# Tuning a minibinder against a bacterial monooxygenase

Target, a monooxygenase sequence from a Pseudonocardiaceae bacterium: MDQPLTLATVLIRGRMLLPVEWVWLARDPAAVRLCVSRSQYGSPPRPVPSRENPPERPPPGVAMWCVARAQLRDALAGRRPGFGHVVLATSPHRRRVLGIALWTADGWWRAITDSHVATQFLGESYAHVSSDREAVMVAAAANRLDPARLAELEGEAT

Starting minibinder, 76 residues: MPKLRLPRDSLEEPPEDEGIIELVHEYVENGKIISILRAISIDEDGERYVQFILLDEKGRIIAAYFADEVEIELID

Folding the sequences together gives this model.
């Protein structure tokens, strides 16, 4: 399906409360987008331009970061995440909290969000494209193969 | 001072540190579902906040109250 999978919640940083939307595309299964919007309780920080530009431009008043789906999975499992413009972490002492650090024009920007929403989003994304299927698609893209054809070959094996 | 009506059991023992985002109530108002979250957060100056955040069905923020700026009425 070509429609994005989205799930909305809130980023919380003291008095600042910003709507945030998790976004995932089945055609780009290894990446998750974090879209942060303006509210009456604040404005999103500005992301630093990346050498690898996002595939789509966000609407006005929305700031977008990309993170590997595997990094989100590892963070929610309590494992140490990798590094990039998005750092995600959980703690056994903080129930239902996913910590988020975003690299911005003004440096690191830290907030929390609901880890249960992120977990639900992640699970729905894996129900559409499994980790095994993602690995096939990533390998196909690296070798310049058509991911759809490679997926058809894998589907015949199962 | 705004008043927030919450179920009697919804505000159990306070969290120790930053780290609770908890759905404490969900109700229907004018045919729409409203969710109330309790969250504890720490700002960049190290200040701790306890907030109640009202969300609509689409996740948009309707209102937010700090715990010391809202009156809590417990309901059955």
């Amino acid at each position: 399906m070509d429609q994005p999978l989205t799930l909305a919640t809130v980023l919380i940083r003291g008095r600042m409360l910003l709507p945030v939307e998790w976004v995932w595309l089945a055609r780009d299964p290894a990446a998750v987008r974090l879209c942060v919007s303006r509210s009456q309780y604040g404005s999103p920080p500005r992301p630093v331009p990346s050498r690898e530009n996002p595939p789509e431009r966000p609407p006005p008043g929305v700031a977008m970061w990309c993170v590997a789906r595997a990094q989100l999975r590892d963070a929610l499992a309590g494992r140490r995440p990798g590094f990039g413009h998005v750092v995600l972490a959980t703690s056994p002492h903080r129930r239902r909290v996913l910590g988020i650090a975003l690299w911005t024009a003004d440096g690191w920007w830290r907030a929390i969000t609901d880890s249960h929403v992120a977990t639900q989003f992640l699970g729905e994304s894996y129900a559409h494209v499994s980790s095994d299927r993602e690995a096939v698609m990533v390998a196909a893209a690296a070798n310049r193969l058509d991911p759809a054809r490679l997926a058809e070959l894998e589907g015949e094996a199962t | 001072m705004p008043k927030l009506r919450l179920p009697r059991d919804s505000l159990e023992e306070p969290p120790e540190d930053e780290g609770i985002i908890e759905l404490v109530h969900e109700y229907v108002e004018n045919g729409k579902i409203i969710s109330i979250l309790r969250a504890i957060s720490i700002d960049e100056d190290g200040e701790r906040y306890v907030q109640f955040i009202l969300l609509d069905e689409k996740g948009r923020i309707i209102a937010a109250y700090f715990a010391d700026e809202v009156e809590i009425e417990l309901i059955d």

The site on the target includes strand residues such as Val10, Ile12, Leu17, Val97 and Ile112, with loops bearing Gly14, Arg15, Tyr41 and His93 to Arg96. All structures and binding effects here are computed predictions, not laboratory measurements.

Every swap is made in the binder and judged against the baseline, the best design so far. The starting sequence, our first baseline, cannot be placed reliably on the target.

## 1. Position 63

We put leucine in place of Ala63, a strand residue whose partners are unknown. The prediction flags little change in affinity, so the baseline stays. Even with the larger hydrophobic side chain, the binder's placement remains uncertain.

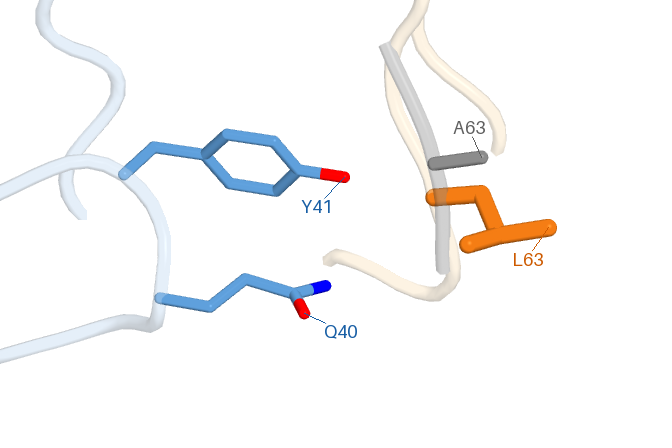
Leucine in place of Ala63 near target Gln40 and Tyr41, with the old side chain gray, the new one orange and target residues blue. Only one of the repeated predictions is pictured each time, with dashes for its possible hydrogen bonds; only those that persist from model to model count as bonds in the text.

## 2. Position 51

Tyrosine goes in place of Gln51, another strand residue without assignable contacts. The computed call is worse, and the swap is dropped. With neither version reliably docked, contacts cannot say why.

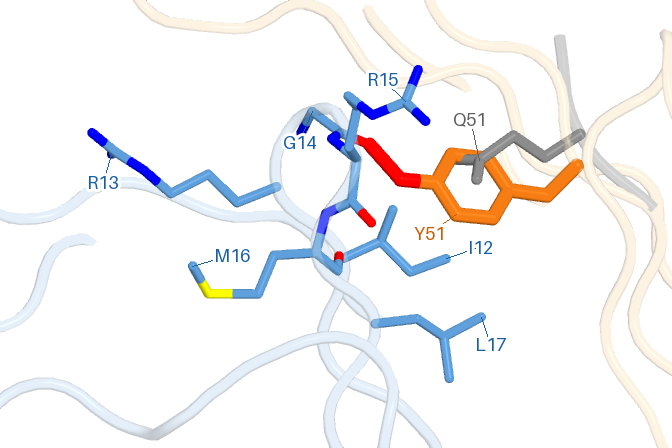
Tyrosine in place of Gln51, with target Ile12 through Leu17.

## 3. Position 44

Aspartate in place of Glu44 shortens an acidic loop residue with no known partner. The swap is predicted to be affinity-neutral and is not kept. The charge is unchanged, and the pose still unresolved.

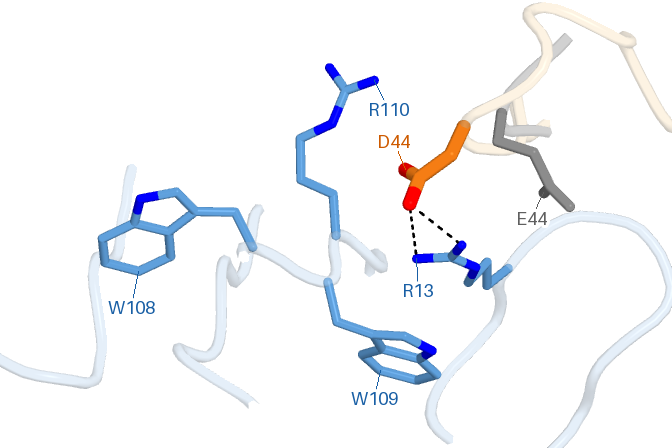
Aspartate in place of Glu44, with target Arg13, Trp108, Trp109 and Arg110.

## 4. Positions 49, 61 and 66

This design has threonine in place of Tyr49, methionine in place of Ile61 and tryptophan in place of Phe66, none with established contacts. Predicted affinity goes down, and all three are discarded. No dependable pose emerges, and no single swap can be blamed.

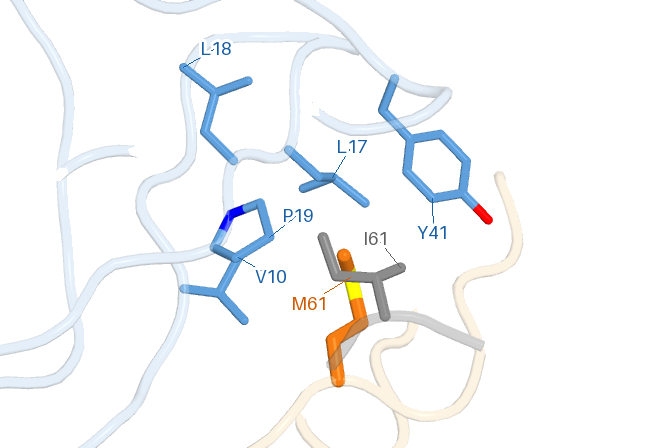
Methionine in place of Ile61, with target Val10, Leu17, Pro19 and Tyr41.

## 5. Position 22

Asparagine goes in place of Glu22, a strand residue with no defined partners. The prediction flags an affinity gain, making this the new baseline. The binder now settles into a pose, with Asn22 grazing target Arg95 and Arg96. Such light contact does not explain why removing an acid beside two arginines helps.

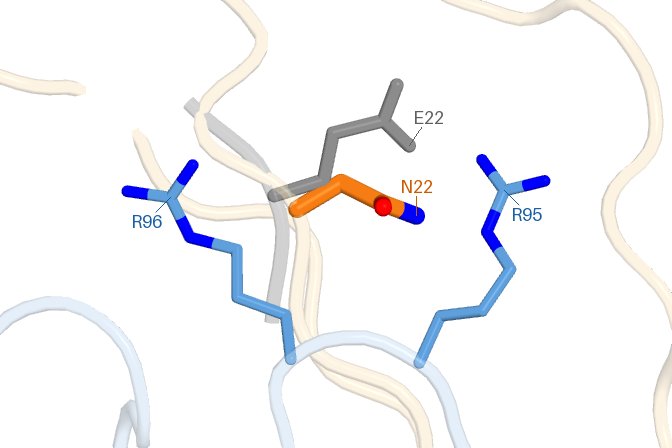
Asparagine in place of Glu22, with target Arg95 and Arg96.

## 6. Positions 44 and 66

We try aspartate in place of Glu44, which forms a salt bridge with target Arg13, and arginine in place of Phe66, which lies against target Arg15. The computed call is worse, so neither is kept. The pose becomes uncertain again. Arg66 may repel target Arg15, or the shorter acid may miss its partner.

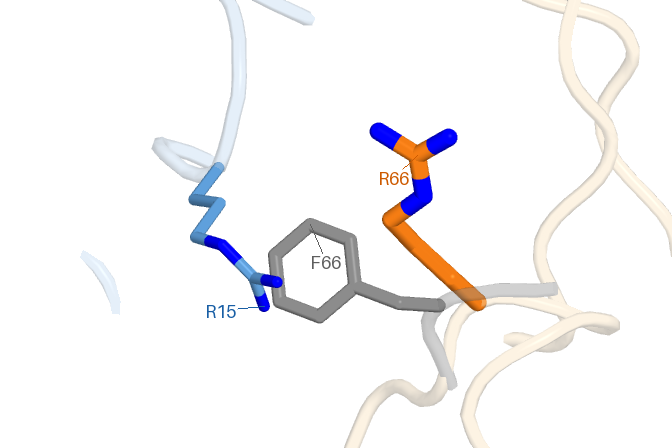
Arginine in place of Phe66, with target Arg15.

## 7. Positions 19, 61 and 66

Here we have glutamate in place of Gly19, leucine in place of Ile61 and glutamate in place of Phe66. Gly19 brushes target Arg94, and Phe66 rests on target Arg15. Ile61 contacts target Val10, Leu17, Pro19 and Tyr41, with a backbone hydrogen bond to target Gln40.

Together the swaps are predicted to enhance affinity greatly, and all enter the baseline. Glu19 forms salt bridges with target Arg94 and Arg110 and leans on target Ile112. Glu66 stays against target Arg15 and adds a salt bridge to it. Leu61 keeps target Leu17, Pro19 and Tyr41, while binder Ile53 takes over target Val10 from binder Leu55. Pairing acids with arginines plausibly drives the gain, though no swap is isolated.

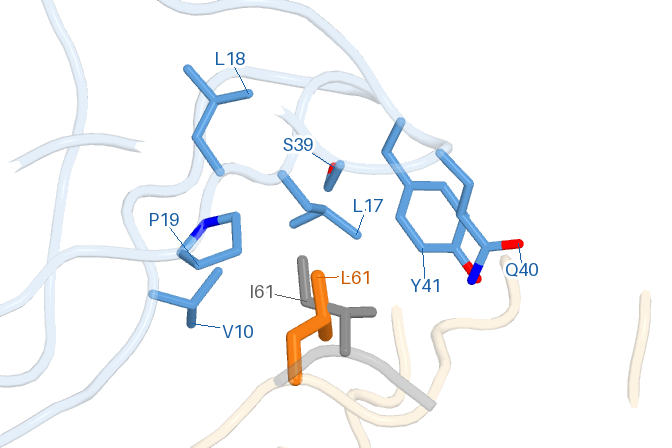
Leucine in place of Ile61, with target Val10, Leu17, Pro19, Gln40 and Tyr41.

## 8. Positions 21 and 61

Leucine goes in place of Ile21, which nestles among target Ile12, Val97, Ile112, Thr113 and Asp114, and arginine in place of Leu61, which meets target Leu17, Pro19 and Tyr41. Predicted affinity falls sharply, and the baseline stands. The binder no longer docks reliably. Arginine brings charge to a hydrophobic patch, while leucine branches differently from isoleucine and favors strands less; either could be responsible.

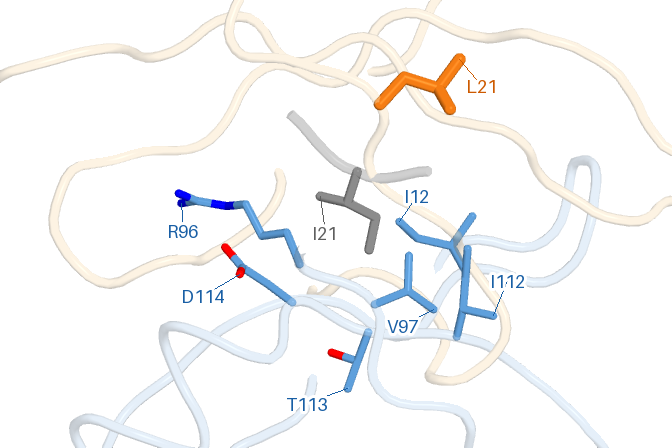
Leucine in place of Ile21, laid onto the earlier design's pose, with target Ile12, Val97 and Ile112 through Asp114.

## 9. Position 63

We put lysine in place of Ala63, which just reaches target Tyr41. The prediction flags a gain in affinity, and Lys63 joins the baseline. Lysine also only skims that tyrosine, while binder Ile53 loses target Val10 and binder Leu61 loses target Leu17. These contacts do not account for the improvement.

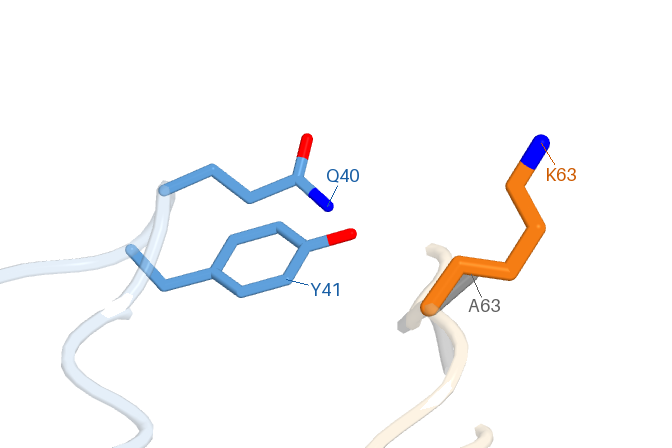
Lysine in place of Ala63, with target Gln40 and Tyr41.

## 10. Position 62

Leucine goes in place of Ile62, a strand residue in faint contact with target Gln40. The computed call is no real difference, so Ile62 stays. Leucine is equally peripheral, which probably explains the tolerance. The two contacts lost in design 9 return without evident benefit.

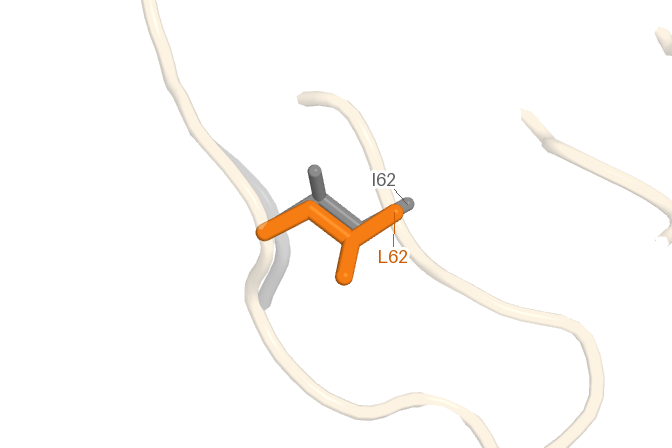
Leucine in place of Ile62, with no target residue close enough to draw.

## 11. Position 61

Next is phenylalanine in place of Leu61, a loop residue now touching target Pro19 and Tyr41. The swap is predicted to reduce affinity greatly and is rejected. The ring keeps both partners and adds target Leu17, and binder Ile53 regains target Val10, but binder Ala64 loses its packing against target Tyr41. A rigid ring may fit this patch poorly despite touching more of it.

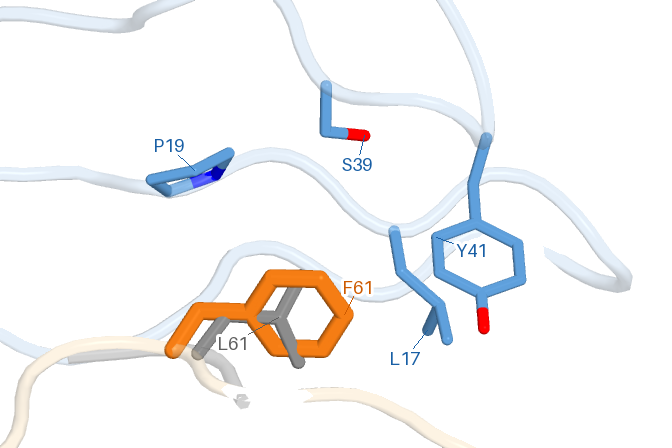
Phenylalanine in place of Leu61, with target Leu17, Pro19, Ser39 and Tyr41.

## 12. Positions 14 and 43

Two loops change, with valine in place of Pro14, which has no lasting target contact, and proline in place of Asp43, which grazes target Arg13 and Gly14. Predicted affinity goes up, and both swaps enter the baseline.

Val14 also lacks a steady partner, whereas Pro43 sits against target Gly14. Binder Ile53 and Leu61 regain target Val10 and Leu17, respectively, though binder Ala64 loses its packing with target Tyr41. Proline may stiffen its loop against the exposed glycine backbone, but valine could contribute indirectly.

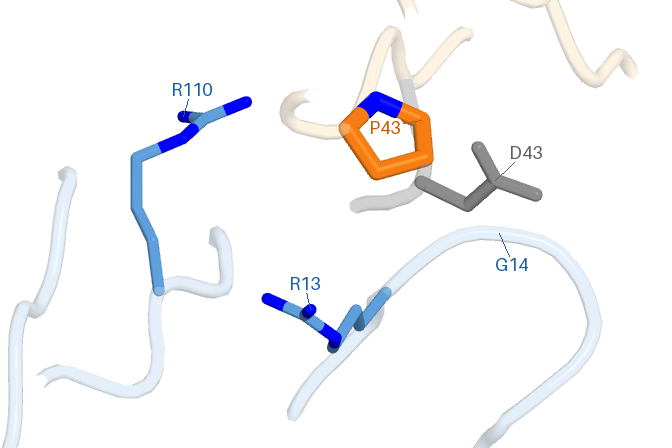
Proline in place of Asp43, with target Arg13, Gly14 and Arg110.

## 13. Position 23

Phenylalanine goes in place of Leu23, a strand residue that brushes target Arg96. The prediction flags essentially unchanged affinity, and Leu23 stays. The ring gets no firmer hold, suggesting a position at the interface's edge. Target Val10 merely passes from binder Ile53 to binder Leu61.

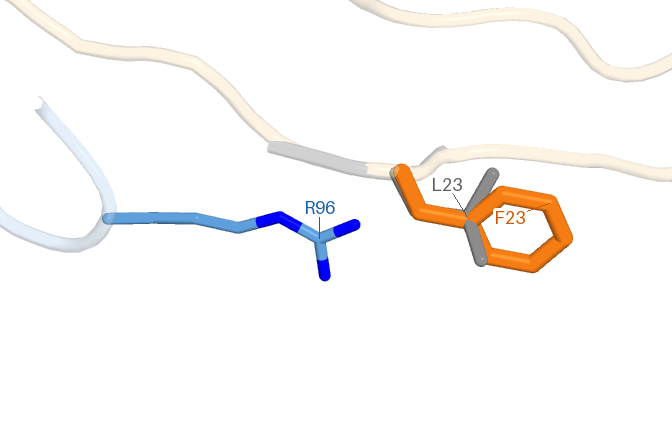
Phenylalanine in place of Leu23, with target Arg96.

## 14. Positions 49, 53 and 66

We combine glutamine in place of Tyr49, tryptophan in place of Ile53 and glutamine in place of Glu66. Tyr49 covers target Gly14 and Arg15, Ile53 contacts target Val10, Ile12 and Leu17, and Glu66 pairs with target Arg15. The computed call is far worse, and the baseline holds.

Gln49 loses target Arg15, and Gln66 trades its salt bridge for a hydrogen bond to that arginine's backbone. Trp53 keeps the same partners, but its neighbors rearrange: despite some new contacts, binder Ile21 loses target Ile12, and binder Leu61 loses target Leu17 and Pro19. Crowding by tryptophan and a looser grip on the arginine are both plausible causes.

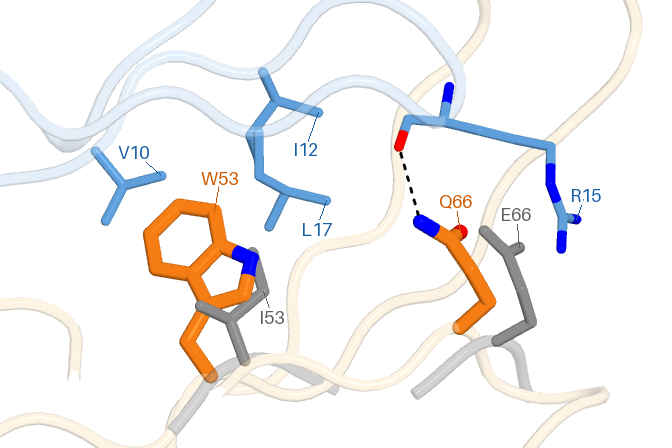
Tryptophan in place of Ile53 and glutamine in place of Glu66, with target Val10, Ile12, Arg15 and Leu17.

## 15. Position 19

Tyrosine goes in place of Glu19, which forms a salt bridge with target Arg94 and rests on target Ile112. The swap is predicted to reduce affinity steeply and is dropped. Tyrosine lies against target Arg94, losing both the salt bridge and the isoleucine contact. The ring may be too bulky to tuck in.

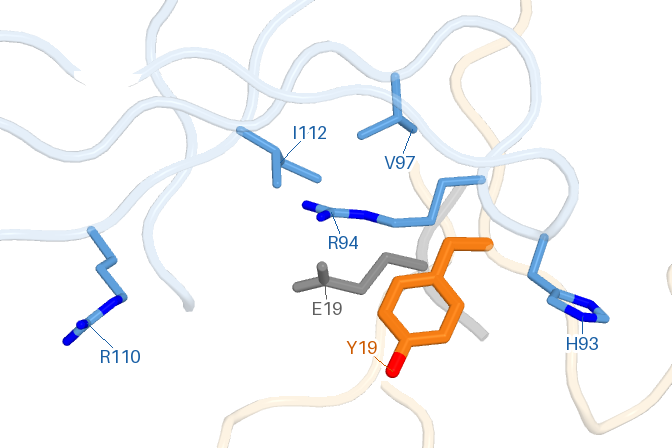
Tyrosine in place of Glu19, with target Arg94, Val97, Arg110 and Ile112.

## 16. Position 18

We try tyrosine in place of Glu18, a loop residue in slight contact with target His93. Predicted affinity stays about the same, so Glu18 remains. Tyrosine settles against target His93 and Arg95. Binder Ile20 also reaches that arginine, but binder Glu12 loses its salt bridge to it, so gains and losses may cancel.

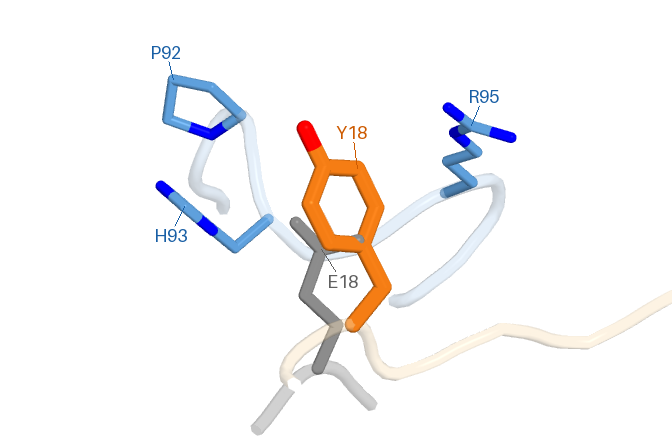
Tyrosine in place of Glu18, with target Pro92, His93 and Arg95.

## 17. Position 19

Now proline goes in place of Glu19, the partner of target Arg94 and Ile112. The prediction flags little change in affinity, and the baseline keeps glutamate. Proline gives up the salt bridge but contacts target Val97 and Ile112. Again, target Arg95 gains binder Ile20 and loses binder Glu12. Compact hydrophobic packing apparently can replace the charge, so tyrosine's penalty more likely reflects poor fit.

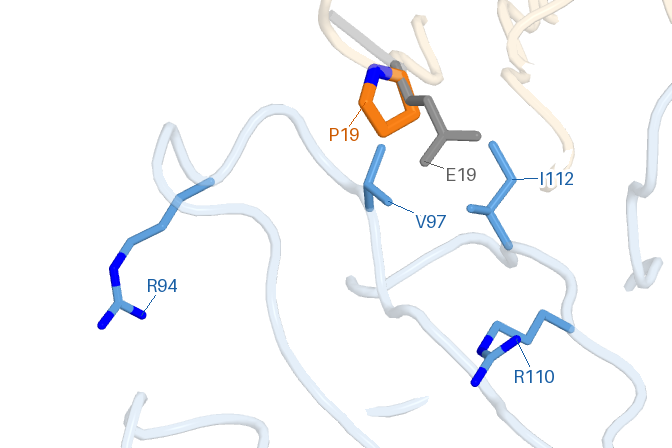
Proline in place of Glu19, with target Arg94, Val97, Arg110 and Ile112.

## 18. Position 59

We put valine in place of Gly59, a loop residue skimming target Ala8 and Thr9. The computed call is worse, so glycine stays. Valine presses against both, and binder Ala64 regains packing with target Tyr41, but binder Ile21 loses target Val97 and binder Ile53 loses target Val10. The added bulk may shift the binder off more valuable contacts, or the loop may need glycine's flexibility.

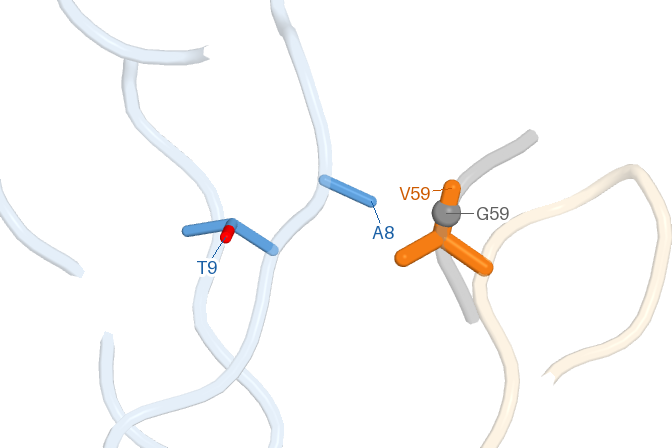
Valine in place of Gly59, with target Ala8 and Thr9.

## 19. Positions 19 and 43

This design has aspartate in place of Glu19, which engages target Arg94 and Ile112, and aspartate in place of Pro43, which sits against target Gly14. The pair is predicted to reduce affinity and is not kept. Asp19 preserves both contacts, while Asp43 only grazes the glycine. That points toward the loss of proline, consistent with design 12, although the shorter acid at 19 could also matter.

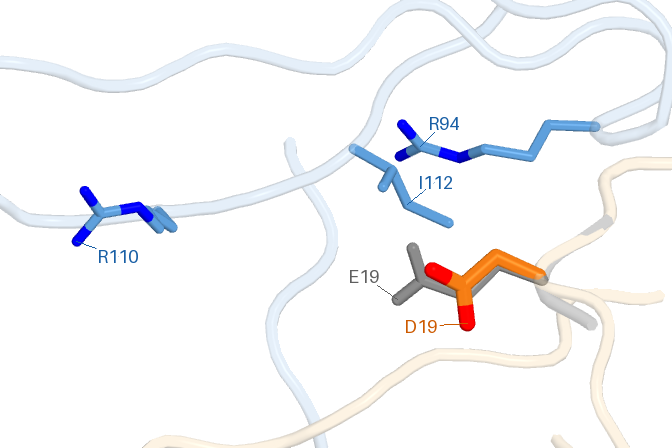
Aspartate in place of Glu19, with target Arg94, Arg110 and Ile112.

## What this target wants

The best is design 12, carrying Val14, Glu19, Asn22, Pro43, Leu61, Lys63 and Glu66. It has a confidently modelled interface and is predicted to bind far better than the start.

Final minibinder: MPKLRLPRDSLEEVPEDEEIINLVHEYVENGKIISILRAISIPEDGERYVQFILLDEKGRLIKAYEADEVEIELID

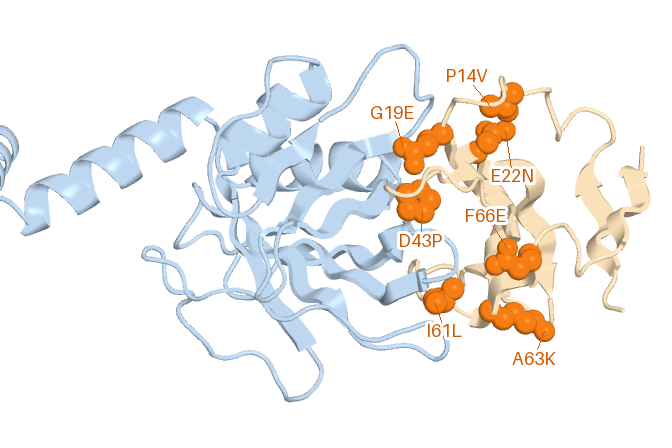
The final complex, with the target pale blue, the binder pale orange and side chains that differ from the start as orange spheres.

The predictions favor an aliphatic center. Binder Ile21 fits among target Ile12, Val97 and Ile112 and shares a backbone hydrogen bond with target Arg95. Binder Ala39 and Ile53 also meet target Ile12, with Ile53 extending to target Val10 and Leu17. Binder Leu61 covers target Leu17, Pro19 and Tyr41, beside binder Ala64's backbone hydrogen bond to that tyrosine.

Around this center, they favor acids facing arginines: binder Glu12, Glu19 and Glu66 pair with target Arg95, Arg94 and Arg15, respectively. Position 19 also accepts proline, which preserves contact with target Ile112. Binder Pro43 and Tyr49 cover target Gly14, whose backbone takes hydrogen bonds from binder Ser41 and Gln51. Binder Asn22 and Lys63 are favored for reasons their contacts leave unclear.

The clearest things to avoid in the binder are tyrosine at 19, phenylalanine at 61 and valine at 59. Arginine at 61 or 66 and tryptophan at 53 are suspect, though tested only alongside other swaps. Overall, the predictions favor snug, modestly sized side chains with complementary charges around them over added bulk.